User: Here is a nanobody designed against a group II intron maturase-specific domain-containing protein from Pseudomonadota, possibly just one domain of it.

Target: MRLKLKNVNEWARLVRNKYSLSYIWELFCAKLEGHIRYFGVSFNIERVKVFVNKAVLTLFKWLNRRSQRKSFNWEQFSLFIGKNPLPKIKVHHPLF

Starting nanobody: EVQLVESGGGLVQAGGSLRLSCVASGITSPLLLMAWYRQPPGNERDWVATINIEGTYYADSVKGRFTVSRDNAKNTLYLQMNSLEPEDTATYYCWDLFDSIWGQGTLVTVSS

Here is the predicted structure of the unmutated complex.
């Protein structure tokens, strides 16, 4: 299934108040991994990196706006993502 | 492969300034979200500053004293540190969201 920023935005808005940060992050990484596998061949890597960066910012926007849970600021988010890295898009150098 | 190489650390007296650099090599695409972290001696790694397409963000302990910036043409991230305090003593690390790779860091020591 193709993941789009619009779908990330709608999903993040809906789930921001339903689940813990850790679970939301787990689901988010699974969505990204599926997107990466679908588009992550060498000819698209730059576009995939741009998409991933924008998707992370979209998720943060909604985590910062949690109405029923403590709002999540950049400091907390930065510490979290530093300890819980995204799935690597390991496109081996095309040396084979 | 991507490598992040930090430099510019050193010994400085309280009240002084340093500018750290982080050069990204092996990059085939733009770096869109980058950050500085620091690890004080004997402590866990702490977040310092982040730059992304929307702006810059700072830990409360450095806000107003530190400025993060980048030069995309040189694939280089900078951290300008002013009004340094002994509590700023740490190894400073550059970090890129996508590659999630840490370098060896650059040591900043602030003497009283």
């Amino acid at each position: 299934m193709r993941l789009k920023l619009k779908n990330v935005n709608e999903w993040a808005r809906l789930v921001r108040n339903k689940y813990s940060l850790s679970y939301i992050w787990e689901l988010f990484c699974a969505k990204l991994e599926g997107h990466i596998r679908y588009f992550g061949v060498s000819f698209n890597i730059e576009r995939v990196k741009v998409f991933v960066n924008k998707a992370v910012l979209t998720l943060f926007k909604w985590l910062n706006r949690r109405s029923q849970r403590k709002s999540f600021n950049w400091e907390q988010f930065s510490l979290f993502i530093g300890k819980n890295p995204l799935p690597k898009i390991k496109v081996h150098h095309p040396l084979f | 492969e991507v490598q992040l190489v930090e430099s510019g650390g050193g010994l400085v007296q309280a009240g002084g300034s340093l500018r750290l650099s982080c050069v990204a090599s092996g990059i085939t695409s733009p770096l869109l979200l980058m950050a500085w972290y620091r690890q004080p001696p004997g402590n866990e790694r702490d977040w310092v500053a982040t730059i992304n397409i929307e702006g810059t963000y700072y830990a409360d302990s450095v806000k107003g004293r530190f400025t993060v910036s980048r030069d995309n043409a040189k694939n280089t991230l900078y951290l300008q540190m002013n009004s340094l305090e002994p509590e700023d003593t740490a190894t400073y690390y550059c970090w890129d969201l996508f590659d999630s790779i840490w370098g060896q860091g650059t040591l900043v020591t602030v003497s009283s």

How does it sit?

Advisor: All structures and binding effects here are computed predictions, not measurements. Numbering is sequential along each chain, without an antibody scheme.

The binder covers a mostly helical surface. In CDR1, Ser29 and Pro30 meet target Glu46, Ser29 hydrogen-bonds to target Lys49, and Leu32 and Leu33 reach target Asn53. CDR2 lies against the target's Lys54, Leu57 and Trp74, while framework residues Tyr37 and Trp47 gather around target Ser78. In CDR3, Leu97, Phe98 and Ser100 contact a patch that includes the target's Val52, Val56, Pro85, Leu86 and Ile89.

User: What verdict would you give S29G for binding the target?

Advisor: Very favourable; predicted binding rises sharply. Ser29's hydrogen bond to target Lys49 goes, and glycine only grazes target Ile45 and Lys49. However, the backbones of binder Thr28 and Pro30 now bond to Lys49, and Thr28 meets Ile45. Removing the side chain probably lets the loop settle closer. This mutant becomes the running best, on which further edits are made.

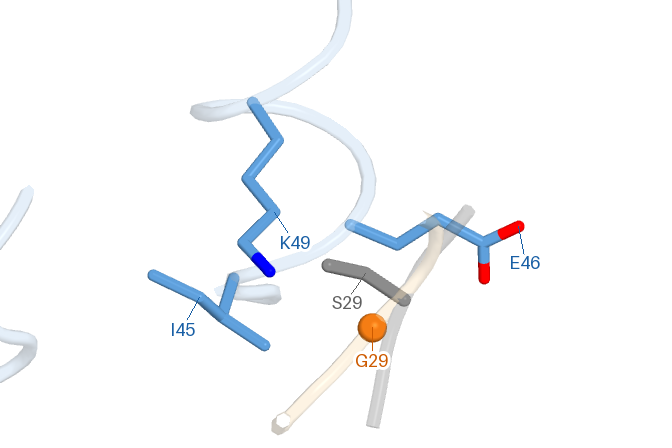
S29G beside target Ile45, Glu46 and Lys49, with the old side chain gray, the new one orange and target residues blue. The close-ups each come from a single predicted structure, whose polar contacts are dashed; a bond that most other predictions lack is treated as absent in the text.

User: Is S100D something I'd regret ordering, binding-wise?

Advisor: Probably; predicted binding gets much worse. In the running best, Ser100 touches target Pro85 and hydrogen-bonds to the backbone of target Leu86. Aspartate keeps only the Pro85 contact. Binder Asp99 gains a salt bridge to target Lys49, but that apparently cannot repay trading the bond for a charge beside nonpolar residues.

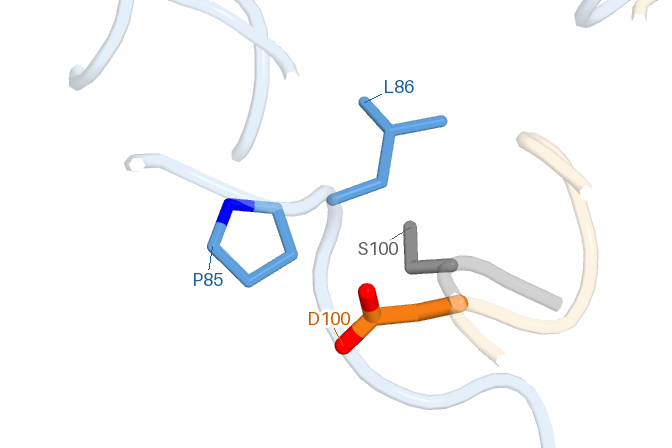
S100D with target Pro85 and Leu86.

User: Suppose S100M were introduced. What would happen to binding?

Advisor: It would likely weaken greatly. The mutant has no reliable modelled placement, so its contacts are unknown. Methionine lacks the hydroxyl available for bonding to target Leu86 and may offer nothing in exchange.

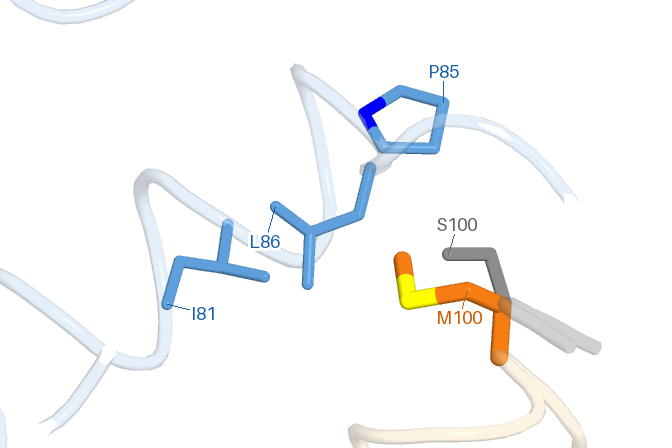
S100M near target Ile81, Pro85 and Leu86.

User: Does L97S impair binding?

Advisor: Yes, severely in the prediction. Leu97 rests against target Val56 and Leu86, whereas serine just brushes Leu86. Binder Phe98 also loses target Ile45, although binder Ile53 gains a backbone hydrogen bond to target Asn53. A small polar side chain probably leaves this hydrophobic patch underfilled.

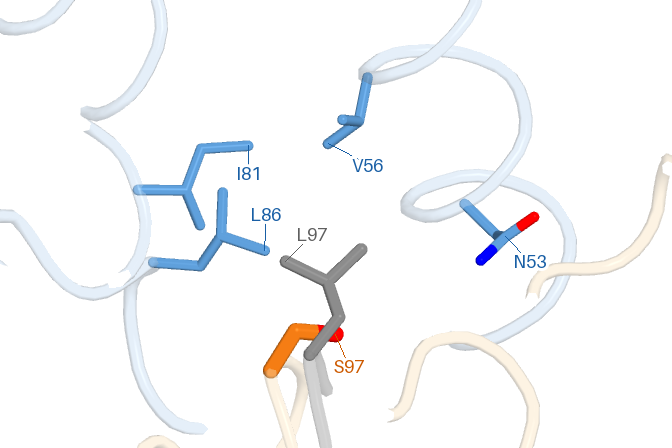
L97S among target Asn53, Val56, Ile81 and Leu86.

User: What is your verdict on F98S?

Advisor: Unfavourable; predicted binding goes down. Phe98 spans the target's Ile45, Val48, Lys49, Val52 and Ile89. Serine retains only Lys49 and adds a hydrogen bond to target Asn53. Binder Asp99 gains a salt bridge to Lys49, while binder Pro30 loses its bond there and Ser100 leaves target Pro85. The new polar contacts seem a poor substitute for the ring's nonpolar coverage.

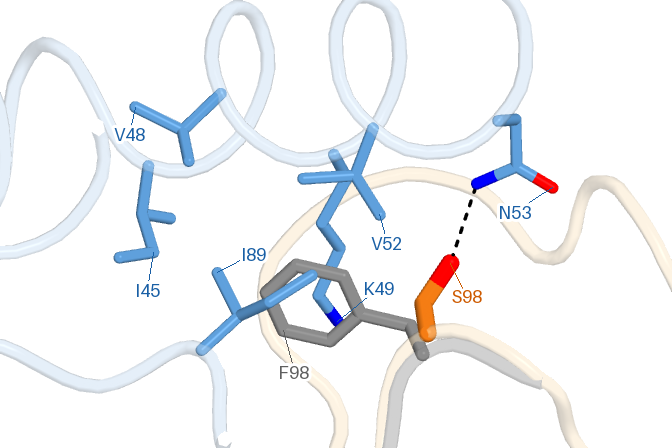
F98S among target Ile45, Val48, Lys49, Val52, Asn53 and Ile89.

User: Would I regret ordering P30E?

Advisor: Probably; computed binding is far worse. Pro30 lies against target Glu46 and Lys49, bonding to the latter through its backbone. The mutant's position is uncertain, but glutamate could both loosen the loop and repel Glu46.

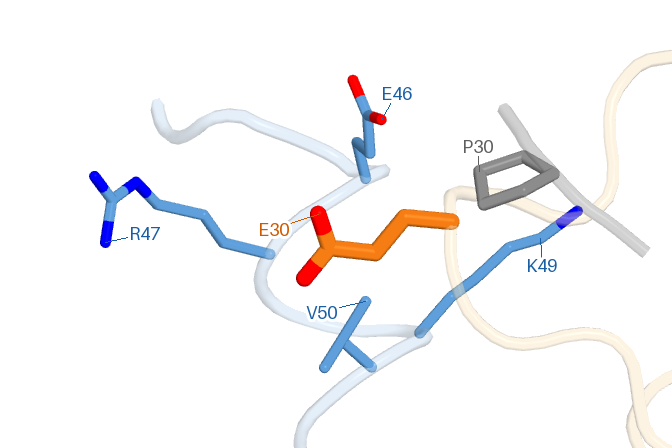
P30E laid onto the earlier design's pose, near target Glu46, Arg47, Lys49 and Val50.

User: What would happen with N52G?

Advisor: Binding would probably weaken. Asn52 contacts target Leu57, while glycine merely skims target Asn53. Binder Ile53 picks up that asparagine, but binder Glu54 loses Leu57 and Trp95 loses target Gly82. A side chain here may help hold CDR2 against the helix.

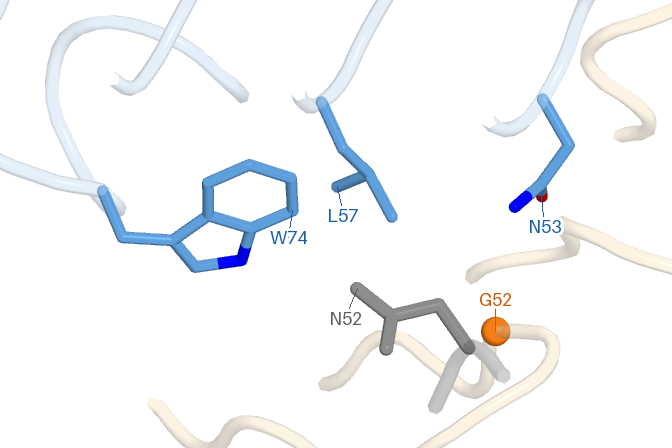
N52G beside target Asn53, Leu57 and Trp74.

User: Does G29E impair binding?

Advisor: Yes, predicted binding falls steeply. Gly29 sits lightly against target Ile45 and Lys49, and the glutamate mutant finds no dependable pose. A long acidic side chain may crowd the loop's approach, with target Glu46 also nearby.

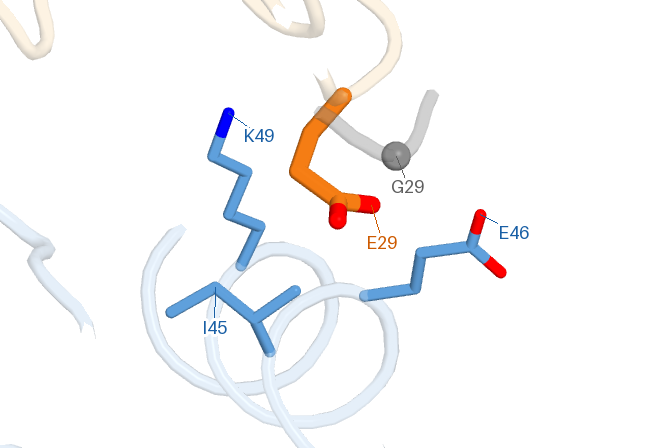
G29E beside target Ile45, Glu46 and Lys49.

User: How would you judge N52M?

Advisor: Neutral; predicted binding is about flat. Methionine keeps Asn52's contact with target Leu57 and adds target Asn53 and Trp74. Binder Leu33 and Ile53 also gain contacts, but binder Leu32 loses target Asn53 and Leu97 loses target Val56. The gains and losses may cancel, and the running best keeps Asn52.

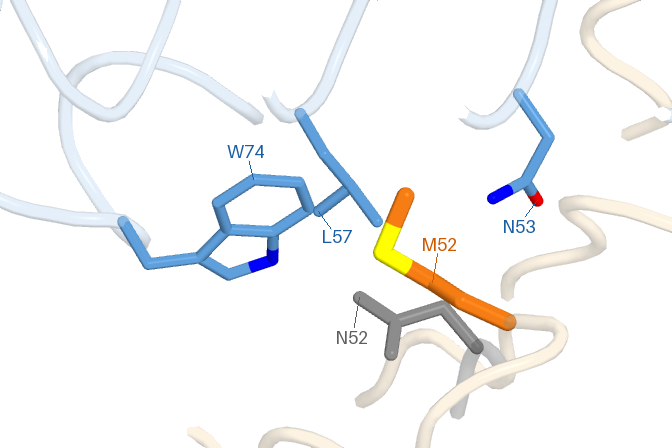
N52M beside target Asn53, Leu57 and Trp74.

User: Is G29V an edit I'd regret?

Advisor: Probably; predicted binding is much poorer. Valine makes fuller contact with target Lys49 than glycine does, but binder Thr28 and Pro30 lose their backbone bonds to it, and Thr28 leaves target Ile45. This undoes the gains of S29G. Serine, glutamate and valine all trail glycine, suggesting that the loop needs its smallness or backbone freedom.

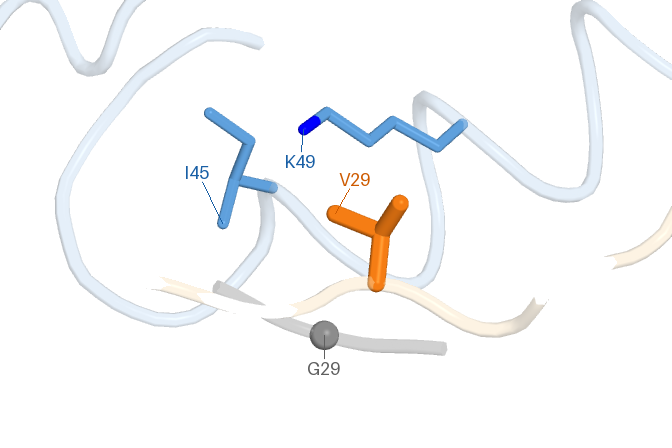
G29V beside target Ile45 and Lys49.

User: Suppose L33P were introduced. What then?

Advisor: Binding would likely drop a long way. Leu33 makes a backbone hydrogen bond to target Asn53, and the mutant cannot be placed with confidence. Proline lacks a backbone NH and restricts the chain's shape, so it may distort this end of CDR1.

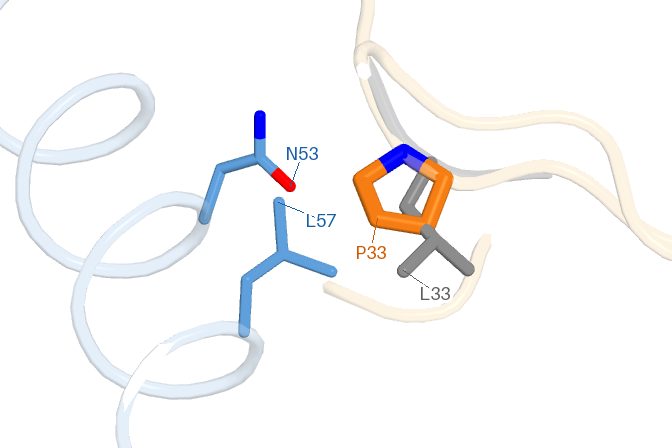
L33P near target Asn53 and Leu57.

User: Does S100L impair binding?

Advisor: Yes, heavily in the model. No trustworthy pose emerges to compare with serine's contacts at target Pro85 and Leu86. As with methionine, simply adding hydrophobicity does not appear to replace them.

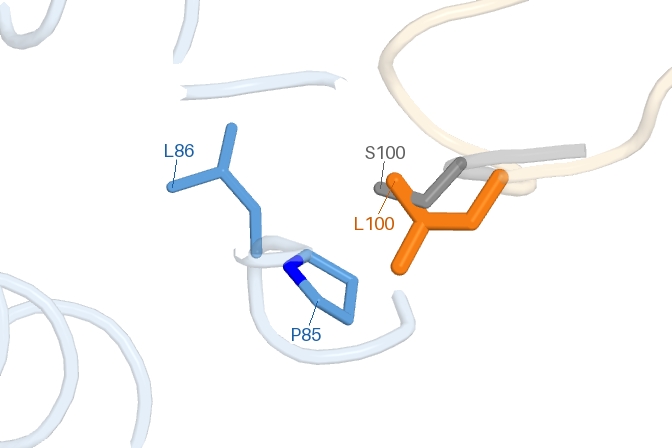
S100L with target Pro85 and Leu86.

User: What verdict does S100Y get?

Advisor: Strongly unfavourable; predicted binding goes down. Tyrosine has a hydroxyl, but probably too far out to reproduce serine's bond to target Leu86. With the docking unresolved, contacts cannot explain the size of the loss.

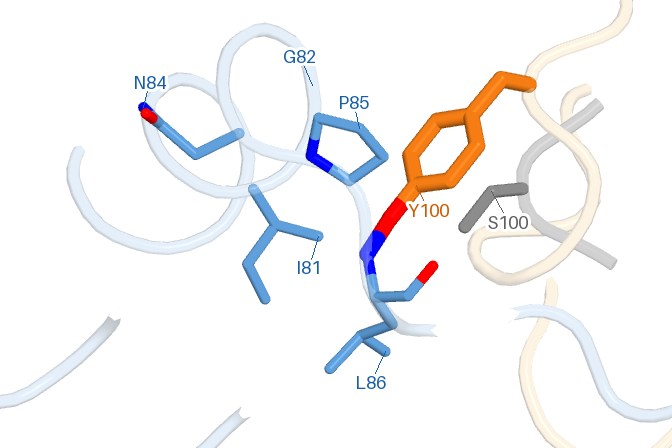
S100Y near target Ile81, Gly82, Asn84, Pro85 and Leu86.

User: Would I regret ordering L97I?

Advisor: Probably; binding is predicted to be far weaker, and the pose is uncertain. Isoleucine is as hydrophobic as leucine but branches closer to the backbone. Together with L97S, this suggests that fitting against target Val56 and Leu86 takes the right shape as well as nonpolar bulk.

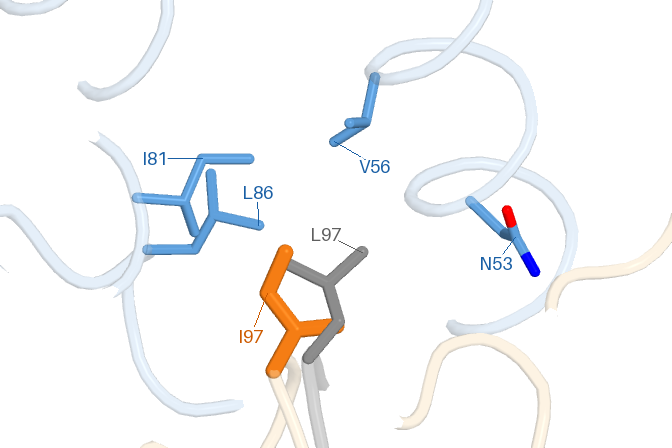
L97I among target Asn53, Val56, Ile81 and Leu86.

User: What would Y57T do to binding?

Advisor: It would probably weaken it greatly. Tyr57 leans on target Trp74, and the mutant has no convincing placement. Threonine is presumably too short to replace that contact between aromatic side chains.

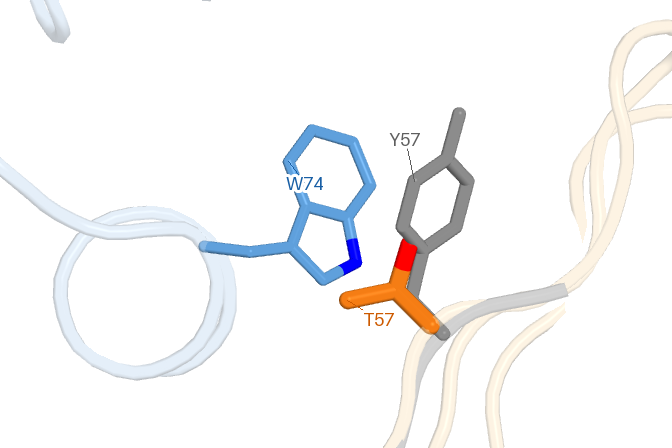
Y57T laid onto the earlier design's pose, beside target Trp74.

User: Does T28D impair binding?

Advisor: No, it improves predicted binding. Like threonine, aspartate touches target Ile45 and bonds through its backbone to target Lys49, so the contacts do not explain the gain. A negative charge might suit this generally basic target, but that is conjecture. The running best now carries S29G and T28D.

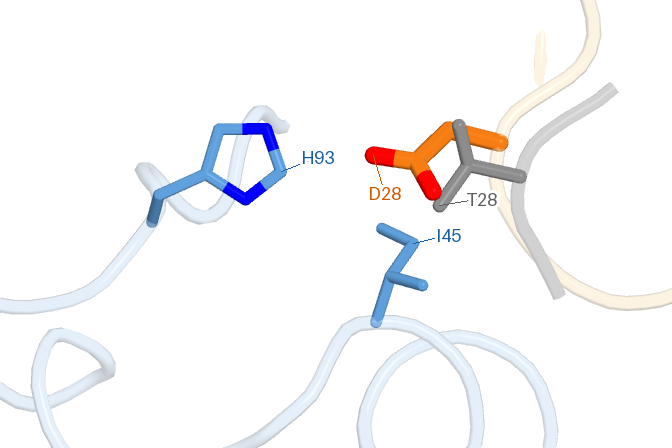
T28D with target Ile45 and His93.

User: What verdict would you give D99Q?

Advisor: Unfavourable; computed binding declines. Asp99 has no consistent target contact, and glutamine only brushes target Pro85. Next door, however, binder Phe98 loses target Ile45 and Val48. Aspartate may help indirectly, through loop shape or charge.

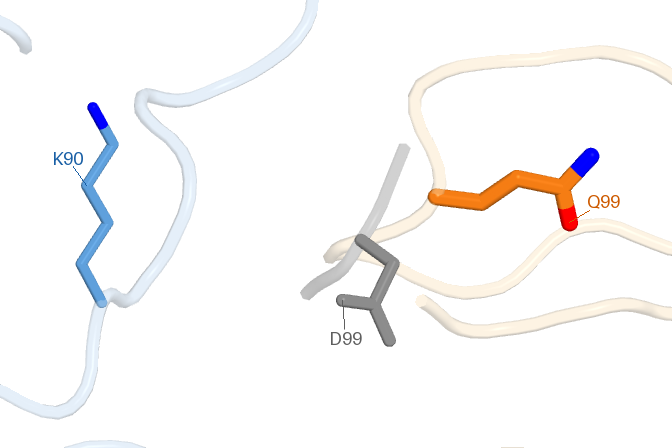
D99Q with target Lys90.

User: Is L33W something I'd regret ordering?

Advisor: No, predicted binding improves. In the running best, Leu33 only grazes target Asn53 and Leu57. Tryptophan engages both and reaches the target's Val56, Trp74, Phe77 and Ile81, while binder Ile53 gains target Asn53. The large ring seems to fill a hydrophobic space between helices that leucine leaves open. L33W joins the running best.

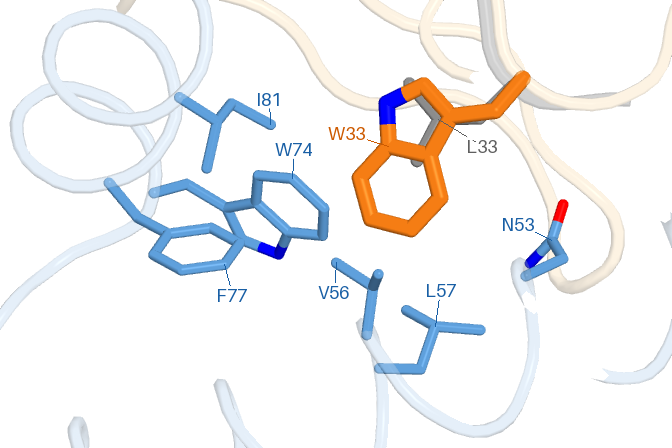
L33W among target Asn53, Val56, Leu57, Trp74, Phe77 and Ile81.

User: Suppose S100F were introduced. What would happen?

Advisor: Probably little change. Phenylalanine gives up serine's bond to target Leu86 but lies along the target's Gly82, Lys83, Asn84 and Pro85. Binder Phe98 gains target Asn53 while losing Ile45 and Val48, and binder Leu97 loses target Val56. The new surface contact may offset the losses, so bulk is not always excluded here. This mutant also carries T28D and L33W, unlike the earlier ones at this position, which clouds comparison with tyrosine. Ser100 stays.

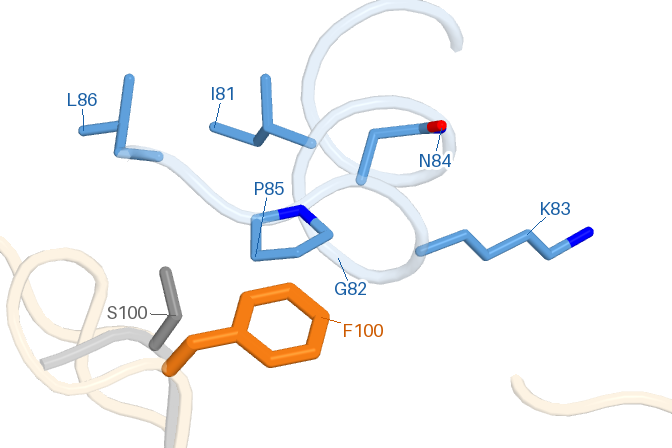
S100F with target Ile81, Gly82, Lys83, Asn84, Pro85 and Leu86.

User: Which design is best overall?

Advisor: The one combining T28D, S29G and L33W. It has a confidently modelled interface and is predicted to bind far better than the start.

Final nanobody: EVQLVESGGGLVQAGGSLRLSCVASGIDGPLLWMAWYRQPPGNERDWVATINIEGTYYADSVKGRFTVSRDNAKNTLYLQMNSLEPEDTATYYCWDLFDSIWGQGTLVTVSS

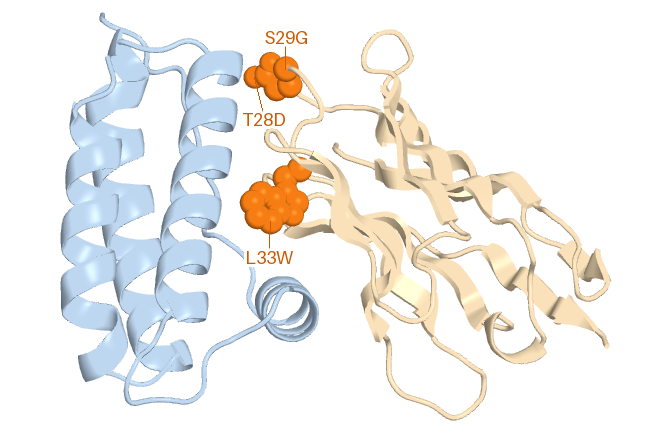
The whole final complex, with the target pale blue, the binder pale orange and side chains that differ from the start as orange spheres.

User: What does this target want from a binder?

Advisor: The predictions favour a close-fitting CDR1, with Gly29 between Asp28 and Pro30, whose backbones bond to target Lys49. They also favour well-shaped hydrophobic side chains: binder Trp33 between the target's helices, Leu97 against target Val56 and Leu86, Phe98 across the patch around target Val48, Val52 and Ile89, and Tyr57 on target Trp74. Framework Tyr37 and Trp47 sit around target Ser78, though no edit tests them.

Elsewhere on the binder, position 52 accepts asparagine or methionine, and aspartate beats glutamine at 99. Serine suits position 100, where only phenylalanine matches it among the replacements tried.

The predictions argue against a side chain at 29, glutamate at 30, proline at 33, glycine at 52, and shrinking 57, 97 or 98. Even isoleucine fares poorly at 97. They also favour judging the whole interface, since a new contact at one position can come with losses at its neighbours.